The binder covers a surface of β-strands and adjoining loops, with a small contribution from a helix, on an HK97 gp10 family phage protein from the Terrabacteria group. Aromatic and aliphatic side chains lie there among arginines, glutamates and exposed backbone groups. The binder is an antibody Fv, made of heavy-chain (HC) and light-chain (LC) variable domains. All structures and binding changes described here are computed predictions, not observations.

The target sequence is: MMKVDVRNVMKRAHELARQMEGDYKARMALALRQAWAEAKAPKRVLLTVRHQPSGGREWVARIVGRHPKYHFEREFLAPLARDWSSSGKTGYTTFALEEDGIYEVNEPYVGRRFVEVRAGRQYEIAVADVAAKIA

The starting binder is: VH: QVQLVQSGAEVKKPGASVKVSCKASGYTFTDLLIHWVRQAPGQGLEWMGWINPGDGNTNYAQKVQGRVTMTADTSTSTAYMDLRSLRSDDTAVYYCARQEGNIRMAVWGQGTTVTVSS VL: DIVMTQTPLSLSVTPGQPASISCKSSQSLEDEDGPIELYWYLQKPGQPPQLLIYEVSNRFSGVPDRFSGSGSGTDFTLKISRVEAEDVGIYYCMQNFYNLYTFGQGTKVEIK

Here is the predicted structure of the unmutated complex.
Amino acid sequence: MMKVDVRNVMKRAHELARQMEGDYKARMALALRQAWAEAKAPKRVLLTVRHQPSGGREWVARIVGRHPKYHFEREFLAPLARDWSSSGKTGYTTFALEEDGIYEVNEPYVGRRFVEVRAGRQYEIAVADVAAKIA
Amino acid sequence: QVQLVQSGAEVKKPGASVKVSCKASGYTFTDLLIHWVRQAPGQGLEWMGWINPGDGNTNYAQKVQGRVTMTADTSTSTAYMDLRSLRSDDTAVYYCARQEGNIRMAVWGQGTTVTVSS
Amino acid sequence: DIVMTQTPLSLSVTPGQPASISCKSSQSLEDEDGPIELYWYLQKPGQPPQLLIYEVSNRFSGVPDRFSGSGSGTDFTLKISRVEAEDVGIYYCMQNFYNLYTFGQGTKVEIK
Repeated sequence: MMKVDVRNVMKRAHELARQMEGDYKARMALALRQAWAEAKAPKRVLLTVRHQPSGGREWVARIVGRHPKYHFEREFLAPLARDWSSSGKTGYTTFALEEDGIYEVNEPYVGRRFVEVRAGRQYEIAVADVAAKIA
Repeated sequence: QVQLVQSGAEVKKPGASVKVSCKASGYTFTDLLIHWVRQAPGQGLEWMGWINPGDGNTNYAQKVQGRVTMTADTSTSTAYMDLRSLRSDDTAVYYCARQEGNIRMAVWGQGTTVTVSS
Repeated sequence: DIVMTQTPLSLSVTPGQPASISCKSSQSLEDEDGPIELYWYLQKPGQPPQLLIYEVSNRFSGVPDRFSGSGSGTDFTLKISRVEAEDVGIYYCMQNFYNLYTFGQGTKVEIK
């Protein structure tokens, strides 16, 4: 859970209000609402994966357990954004890794890799370490 | 026509290093992974790792992790495999191989014999 | 690492007769979303390996239709419907589960 520093929120609110027009009290009220909204917004770890459907489907999944047939139980992520060519044959797909945990990444032409997210940072992790961490 | 042409045979002493080259032609070098596979005399095939020439990322087999460096020179369309701290059991034919799309190791180089005499 | 075990290790075949090679993995190669990454290669005498079959059953470009692959789970088979003299060599299966590649130990096919 992200802890909010009220001093940083107040500092940001004054920055925002300075850029606004009108009555100071009104500007400050609006700036405070916006500064609090910014401070509460989660920091998102973004992962951009190559899109090349001729090589298979790109995807990202959060690993949530073991699966007796497929080795890992997967929670597949919906793409956040697609920056694809007009033909749809090339480009990039972006996923938001919004929770701490271990993610599996399928990249066309490259294969499988794993990422751990901790405190808003991502780290590459070997499959042997993934298996050890999933109980 | 797609071709992978490797450097010539090498004879090395234990403790030395060897750098094998693999020059690619007939396709966009940065689009496809290059794999390295070795074969000791009378033995089977052993995968060593791959390099992605498009971004320089590598993936090494655990057995050679720490002793191998794979690189790619996009200006010459040439991949390199550098194996350090050579031992007699590193004596092998070293192959490069490339993918065809997501089809792994579809096109192979002619092989480079590396002999490590103890 | 996933161990790939081939049987038989050696096979002598009369020309025109069928041949069958088994490859067994130490764990299932089944994937929830995506093809099974099981490949077959032939290494003819004095040559580098060449790809025959990718993703269990797909023939690579230029491979004769007498070669076929099948299997699932841990058990995979390469069949040659009618062995020809040019089919002599060592056959390897290979897997790529989790981007860590391993080969079987090889099956030598000879003409008798």

Numbering runs sequentially along each chain rather than by an antibody scheme, and residues without an HC or LC prefix belong to the target. Each candidate is built on and compared with the template, the best design up to that point.

The first candidate combines HC R104->Q with LC E32->M. In the template, HC R104 hydrogen-bonds to the backbone of target Y109, while LC E32 rests against Y70 and F76 and forms a salt bridge with R74. The pair is predicted to be severely damaging. The model cannot place this binder reliably, so there are no new contacts to read. Both substitutions remove a charged interface group, and their effects cannot be separated.

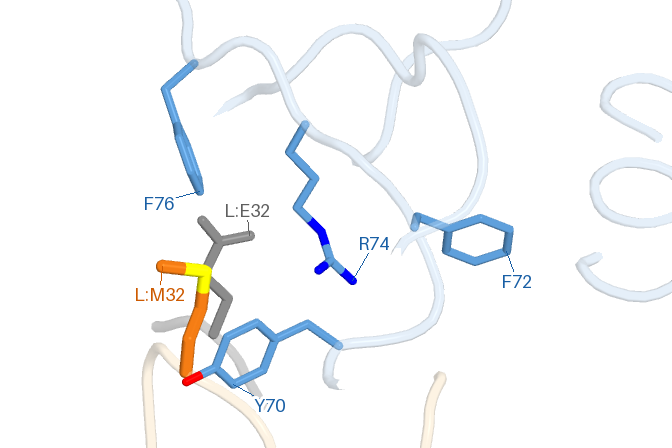
LC E32->M is shown with the old side chain in gray, the new one in orange, and target Y70, F72, R74 and F76 in blue. The close-ups each come from a single predicted structure, whose polar contacts are dashed; the text goes by what most predictions agree on, which may be fewer bonds.

LC Y98->M and LC N99->Y alter neighbors in CDR-L3. The original tyrosine packs against target F72, F114 and V127, and the asparagine hydrogen-bonds to the backbone of V110 and R112. By the model, this candidate is far less likely to bind, and no dependable complex emerges. A flexible methionine may fill the hydrophobic patch less well than a ring, and tyrosine probably cannot reproduce the bonds of a compact amide.

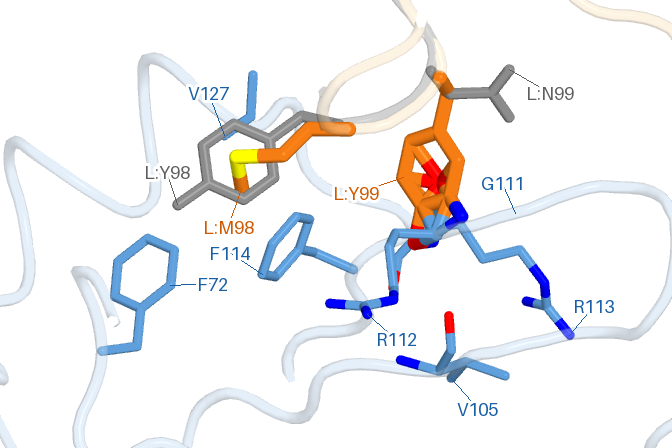
LC Y98->M and LC N99->Y appear among target residues including F72, R112, F114 and V127.

The next candidate carries HC L33->W, at a leucine that grazes target Y109 and V110, and LC D31->Y, at an aspartate salt-bridged to R112. It is predicted to impair binding greatly. Its bound arrangement is uncertain, but loss of the charge pair and crowding by the larger rings are both plausible causes.

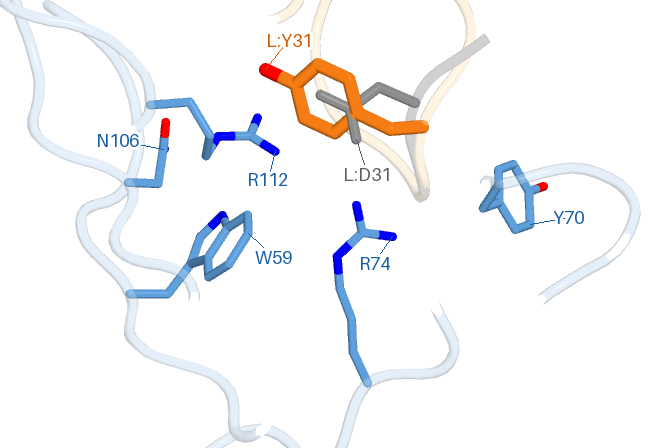
LC D31->Y is overlaid on the template's pose, beside target W59, Y70, R74, N106 and R112.

LC E32->D shortens the glutamate that meets target Y70, R74 and F76, while LC Y98->R replaces the ring lying on F72, F114 and V127. The model finds this candidate much less likely to bind and gives it no trustworthy pose. The arginine would bring positive charge into a hydrophobic patch bordered by target arginines, which is probably costly, although the shorter acid may contribute.

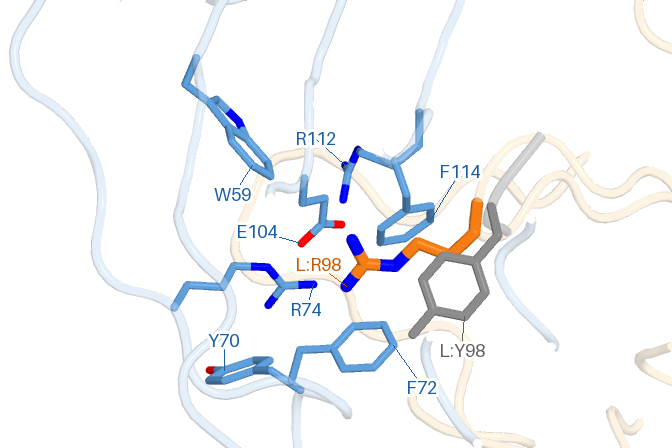
LC Y98->R is superimposed on the template's pose, with target residues including F72, R74, R112 and F114.

HC N102->D is paired with LC E30->D. The asparagine lies against target G55 and Y109 and hydrogen-bonds to the G55 backbone, whereas the glutamate only skims K69, Y70 and H71. A large loss of binding is predicted, and the complex is left undefined. Aspartate lacks the donor group of asparagine and so could not bond to a backbone carbonyl, which is one possible explanation.

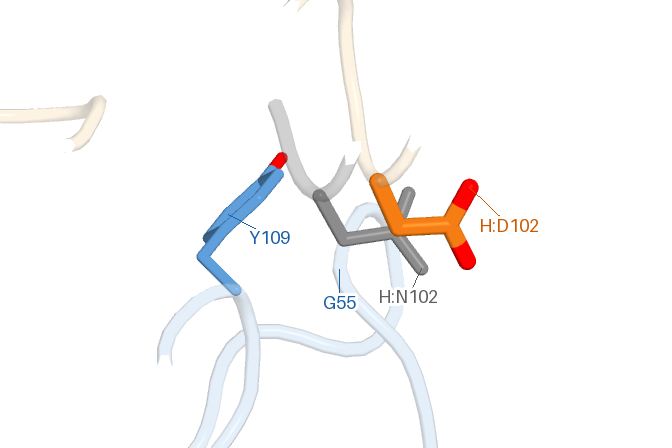
HC N102->D is drawn next to target G55 and Y109.

HC N57->R changes a CDR-H2 residue with no persistent target contact, and LC Y98->F removes the hydroxyl from the ring on target F72, F114 and V127. Together they are predicted to improve binding, and both enter the template. HC R57 forms a salt bridge with E107, though it also approaches the like-charged R113, and LC F98 retains the packing of the tyrosine. Elsewhere, HC L33 settles against V110, and LC D33 gains hydrogen bonds to W59 and, through its backbone, to R112. The gain could reflect the new charge pair, the less polar ring, or both.

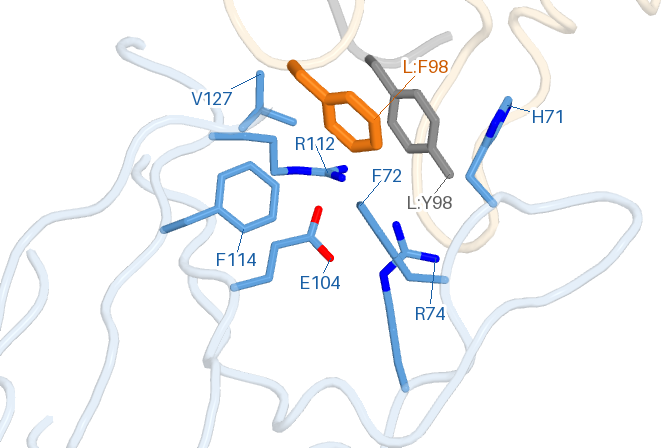
LC Y98->F is shown amid target residues including F72, R112, F114 and V127.

LC F97->S and LC F98->V replace adjacent rings, the first lying on target H71 and the second on F72, F114 and V127. This combination is predicted to be strongly damaging. The serine makes only glancing contact with H71 and R112, the valine retains only V127, and LC D33 loses its backbone bond to R112. New contacts from LC Q27 to H71 and from LC L100 to V127 apparently cannot make up for the lost hydrophobic packing.

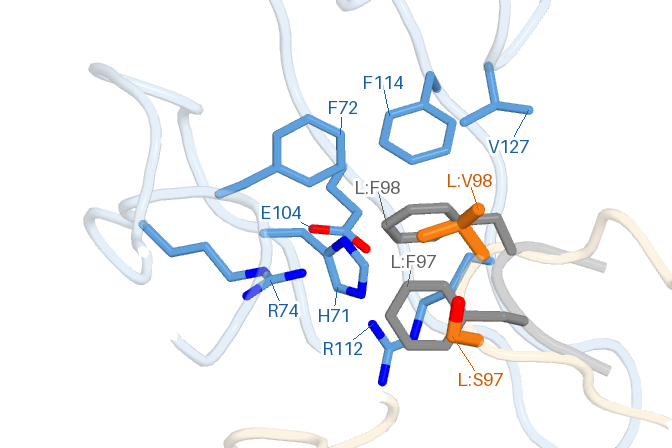
LC F97->S and LC F98->V are seen with target residues including H71, F72, F114 and V127.

HC G56->Y and HC G101->M add side chains where the first glycine has no stable target contact and the second just brushes Y109. They are predicted to be tolerated, with no clear gain, and the template is kept. The tyrosine finds no steady partner and the methionine only grazes S54 and Y109, suggesting that the added bulk buries little surface.

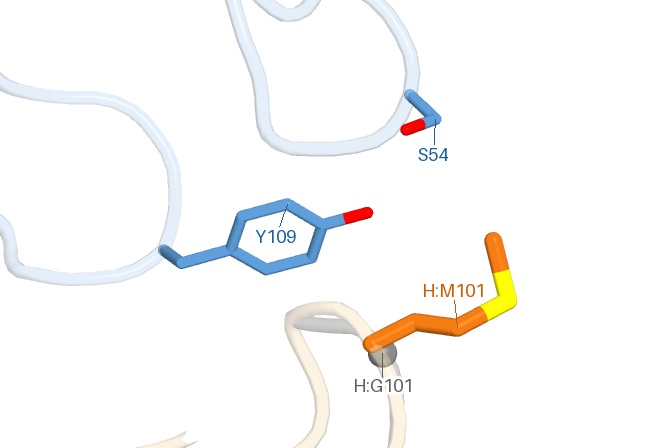
HC G101->M appears alongside target S54 and Y109.

LC F97->E, made alone, puts an acid in place of the ring on target H71. By the model, the candidate is about as likely to bind as the template, and it is not retained. The glutamate hydrogen-bonds to H71, which LC Q27 now also engages, while LC D33 loses its backbone bond to R112 and HC D55 nears the like-charged E107. Polar contact with the histidine seems able to stand in for aromatic packing.

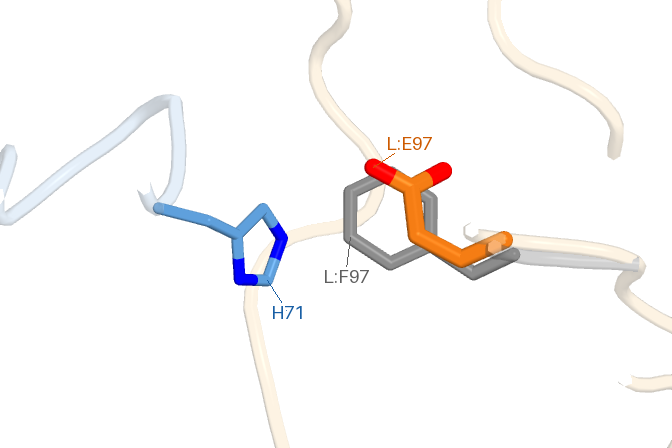
LC F97->E is shown with target H71.

LC E32->Y replaces the acid that pairs with target R74 and touches Y70 and F76, and LC F98->Y returns a hydroxyl to the ring on F72, F114 and V127. The pair is predicted to leave binding essentially unchanged, so the template stands. LC Y32 packs against Y70, R74 and F76. LC Y98 keeps the hydrophobic contacts, adds R112, and hydrogen-bonds to R74 and the Y70 backbone. The salt bridge to R74 thus appears replaceable, at least when other contacts take its place.

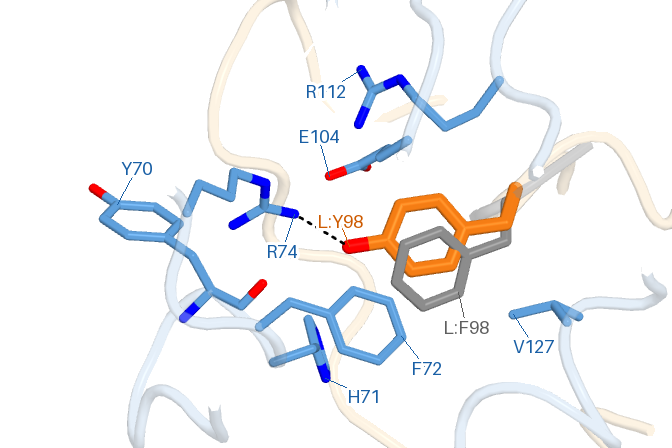
LC F98->Y is drawn among target residues including Y70, F72, R74 and R112.

HC N52->L alters a residue in marginal contact with target V110, and LC E32->I exchanges the glutamate at Y70, R74 and F76 for a branched hydrocarbon. The candidate is predicted to be advantageous and becomes the template. LC I32 packs against W59, Y70 and R74, HC L52 lightly touches E107 and V110, and HC N102 gains packing on Y109 and a bond to the S54 backbone. A nonpolar side chain plausibly suits the aromatic surroundings of LC position 32, but neither substitution can be credited alone.

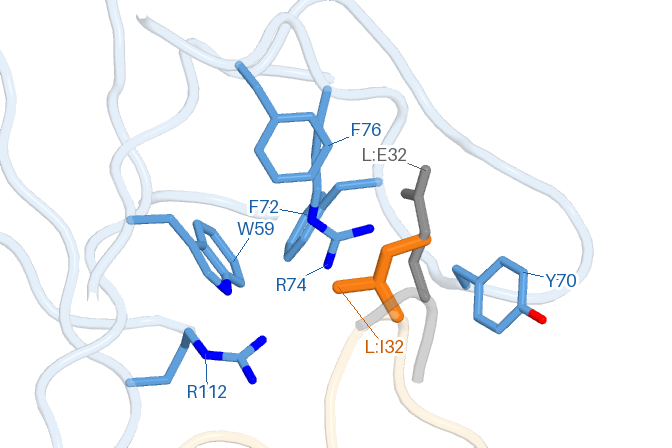
LC E32->I is shown with target residues including W59, Y70, R74 and F76.

LC D31->F and LC N99->R act on the aspartate paired with target R112 and the asparagine bonded to the backbone of V110 and R112. They are predicted to impair binding severely, and no credible bound structure results. A likely reason is that R112 loses its counter-charge just as another positive group arrives nearby, in place of an amide that fitted the backbone.

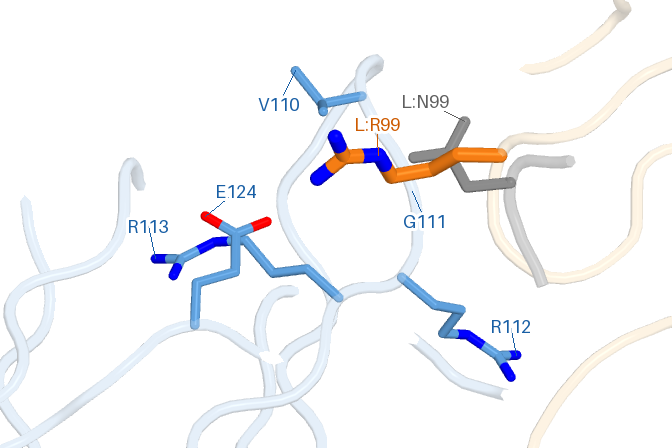
LC N99->R appears with target V110, G111, R112, R113 and E124.

HC Q99->Y changes a glutamine bonded to the backbone of target Y109, while LC I32->V trims the side chain on W59, Y70 and R74. The pair is predicted to be tolerated, and the template stays as it is. The tyrosine preserves the backbone bond and also packs against Y109, and the valine keeps the isoleucine's partners and adds F76, although HC N102 loses its packing on G55. Conservation of the main interactions probably accounts for the neutral result.

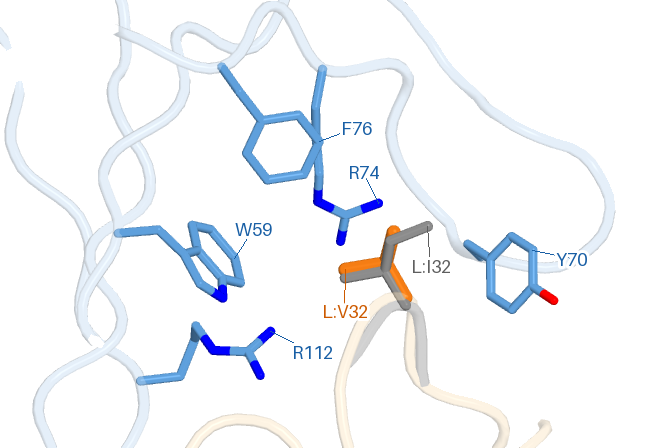
LC I32->V is seen beside target W59, Y70, R74, F76 and R112.

HC L52->P is a single substitution at the leucine bordering target E107 and V110. The model makes this candidate less likely to bind. Proline has no lasting contact with the target, and HC N102 loses its bond to the S54 backbone. Since the leucine's own contacts are light, part of the cost may come from proline constraining CDR-H2 and disturbing its neighbors.

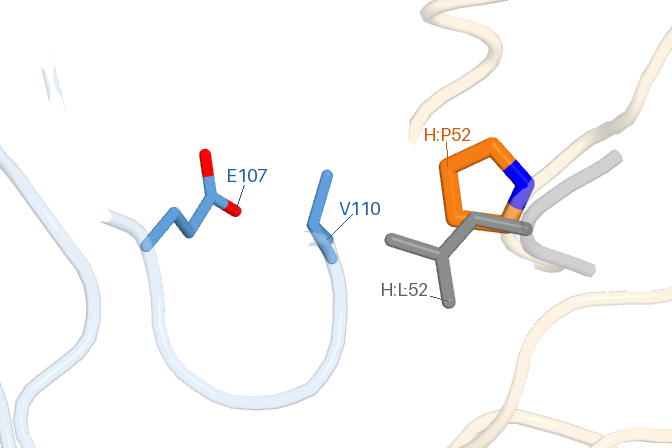
HC L52->P is drawn with target E107 and V110.

LC D31->Y and LC N99->Y place tyrosines at the residue salt-bridged to target R112 and the one bonded to the V110 and R112 backbone. The predicted effect is highly damaging, with no reliable placement of the binder. As in the other candidates altered at these positions, bulky replacements seem unable to serve where short polar groups meet the target.

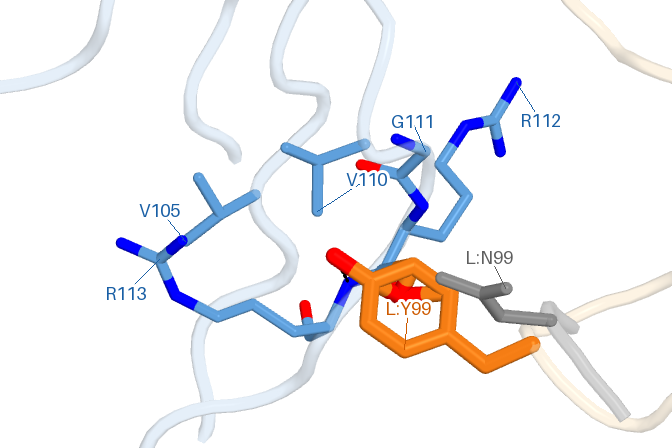
LC N99->Y is shown near target V105, V110, G111, R112 and R113.

LC F97->L exchanges the ring on target H71 for an aliphatic side chain. By the model, this candidate is more likely to bind, and the leucine is carried forward. It still packs against H71, and the backbone of LC E30 gains a hydrogen bond to that histidine. The benefit belongs to this substitution alone, perhaps because leucine maintains nonpolar contact while letting CDR-L1 sit more favorably.

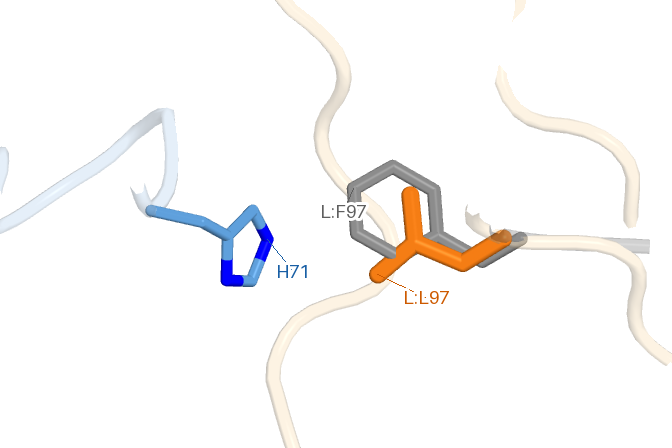
LC F97->L appears next to target H71.

HC R57->H replaces the arginine that pairs with target E107 near R113, and HC Q99->W replaces the glutamine bonded to the Y109 backbone. The combination is predicted to impair binding and is not kept. The histidine only brushes E124, and the tryptophan lies against Y109 without the hydrogen bond. HC N102 loses its packing on Y109, HC R104 its bond to that residue's backbone, and LC D33 its backbone bond to R112. Either the missing salt bridge or displacement by the large indole could be responsible.

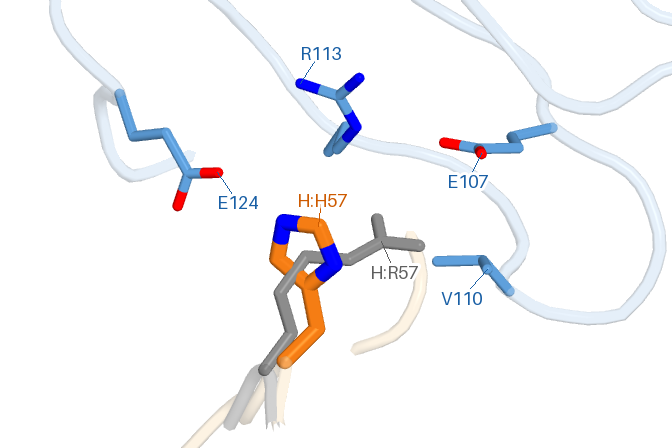
HC R57->H is shown with target E107, V110, R113 and E124.

The best design overall carries HC N52->L, HC N57->R, LC E32->I, LC F97->L and LC Y98->F. By the model, it is far more likely to bind than the starting binder, and its interface is predicted with confidence.

Its sequence is: VH: QVQLVQSGAEVKKPGASVKVSCKASGYTFTDLLIHWVRQAPGQGLEWMGWILPGDGRTNYAQKVQGRVTMTADTSTSTAYMDLRSLRSDDTAVYYCARQEGNIRMAVWGQGTTVTVSS VL: DIVMTQTPLSLSVTPGQPASISCKSSQSLEDIDGPIELYWYLQKPGQPPQLLIYEVSNRFSGVPDRFSGSGSGTDFTLKISRVEAEDVGIYYCMQNLFNLYTFGQGTKVEIK

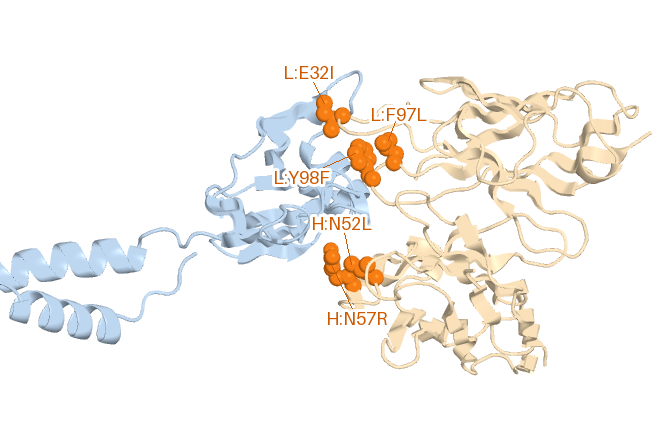
The whole final complex is shown with the target in pale blue, the binder in pale orange, and the side chains that differ from the start as orange spheres.

The predictions favor a binder that combines nonpolar packing with short, well-placed polar groups. On the light chain, they favor phenylalanine or tyrosine at LC 98 against target F72, F114 and V127, leucine at LC 97 against H71, and isoleucine or valine at LC 32 against W59, Y70 and R74. Around these, the best design retains LC D31 and LC D33 as partners for target R112 and target R57, respectively, and LC N99 for the V110 and R112 backbone. On the heavy chain, HC L33, HC W50 and HC L52 cover V110, and HC R57 pairs with E107. HC Q99 and HC R104 hydrogen-bond to the Y109 backbone, with tyrosine an acceptable alternative at HC 99, and HC N102 bonds to the S54 backbone.

The predictions disfavor proline at HC 52, bulky residues at LC 31 and LC 99, loss of the ring at LC 98, and changes that give up the heavy chain's salt bridge or its bonds to the target backbone. Apart from the proline, these cautions rest on paired substitutions, so the cost of each individual change remains an inference.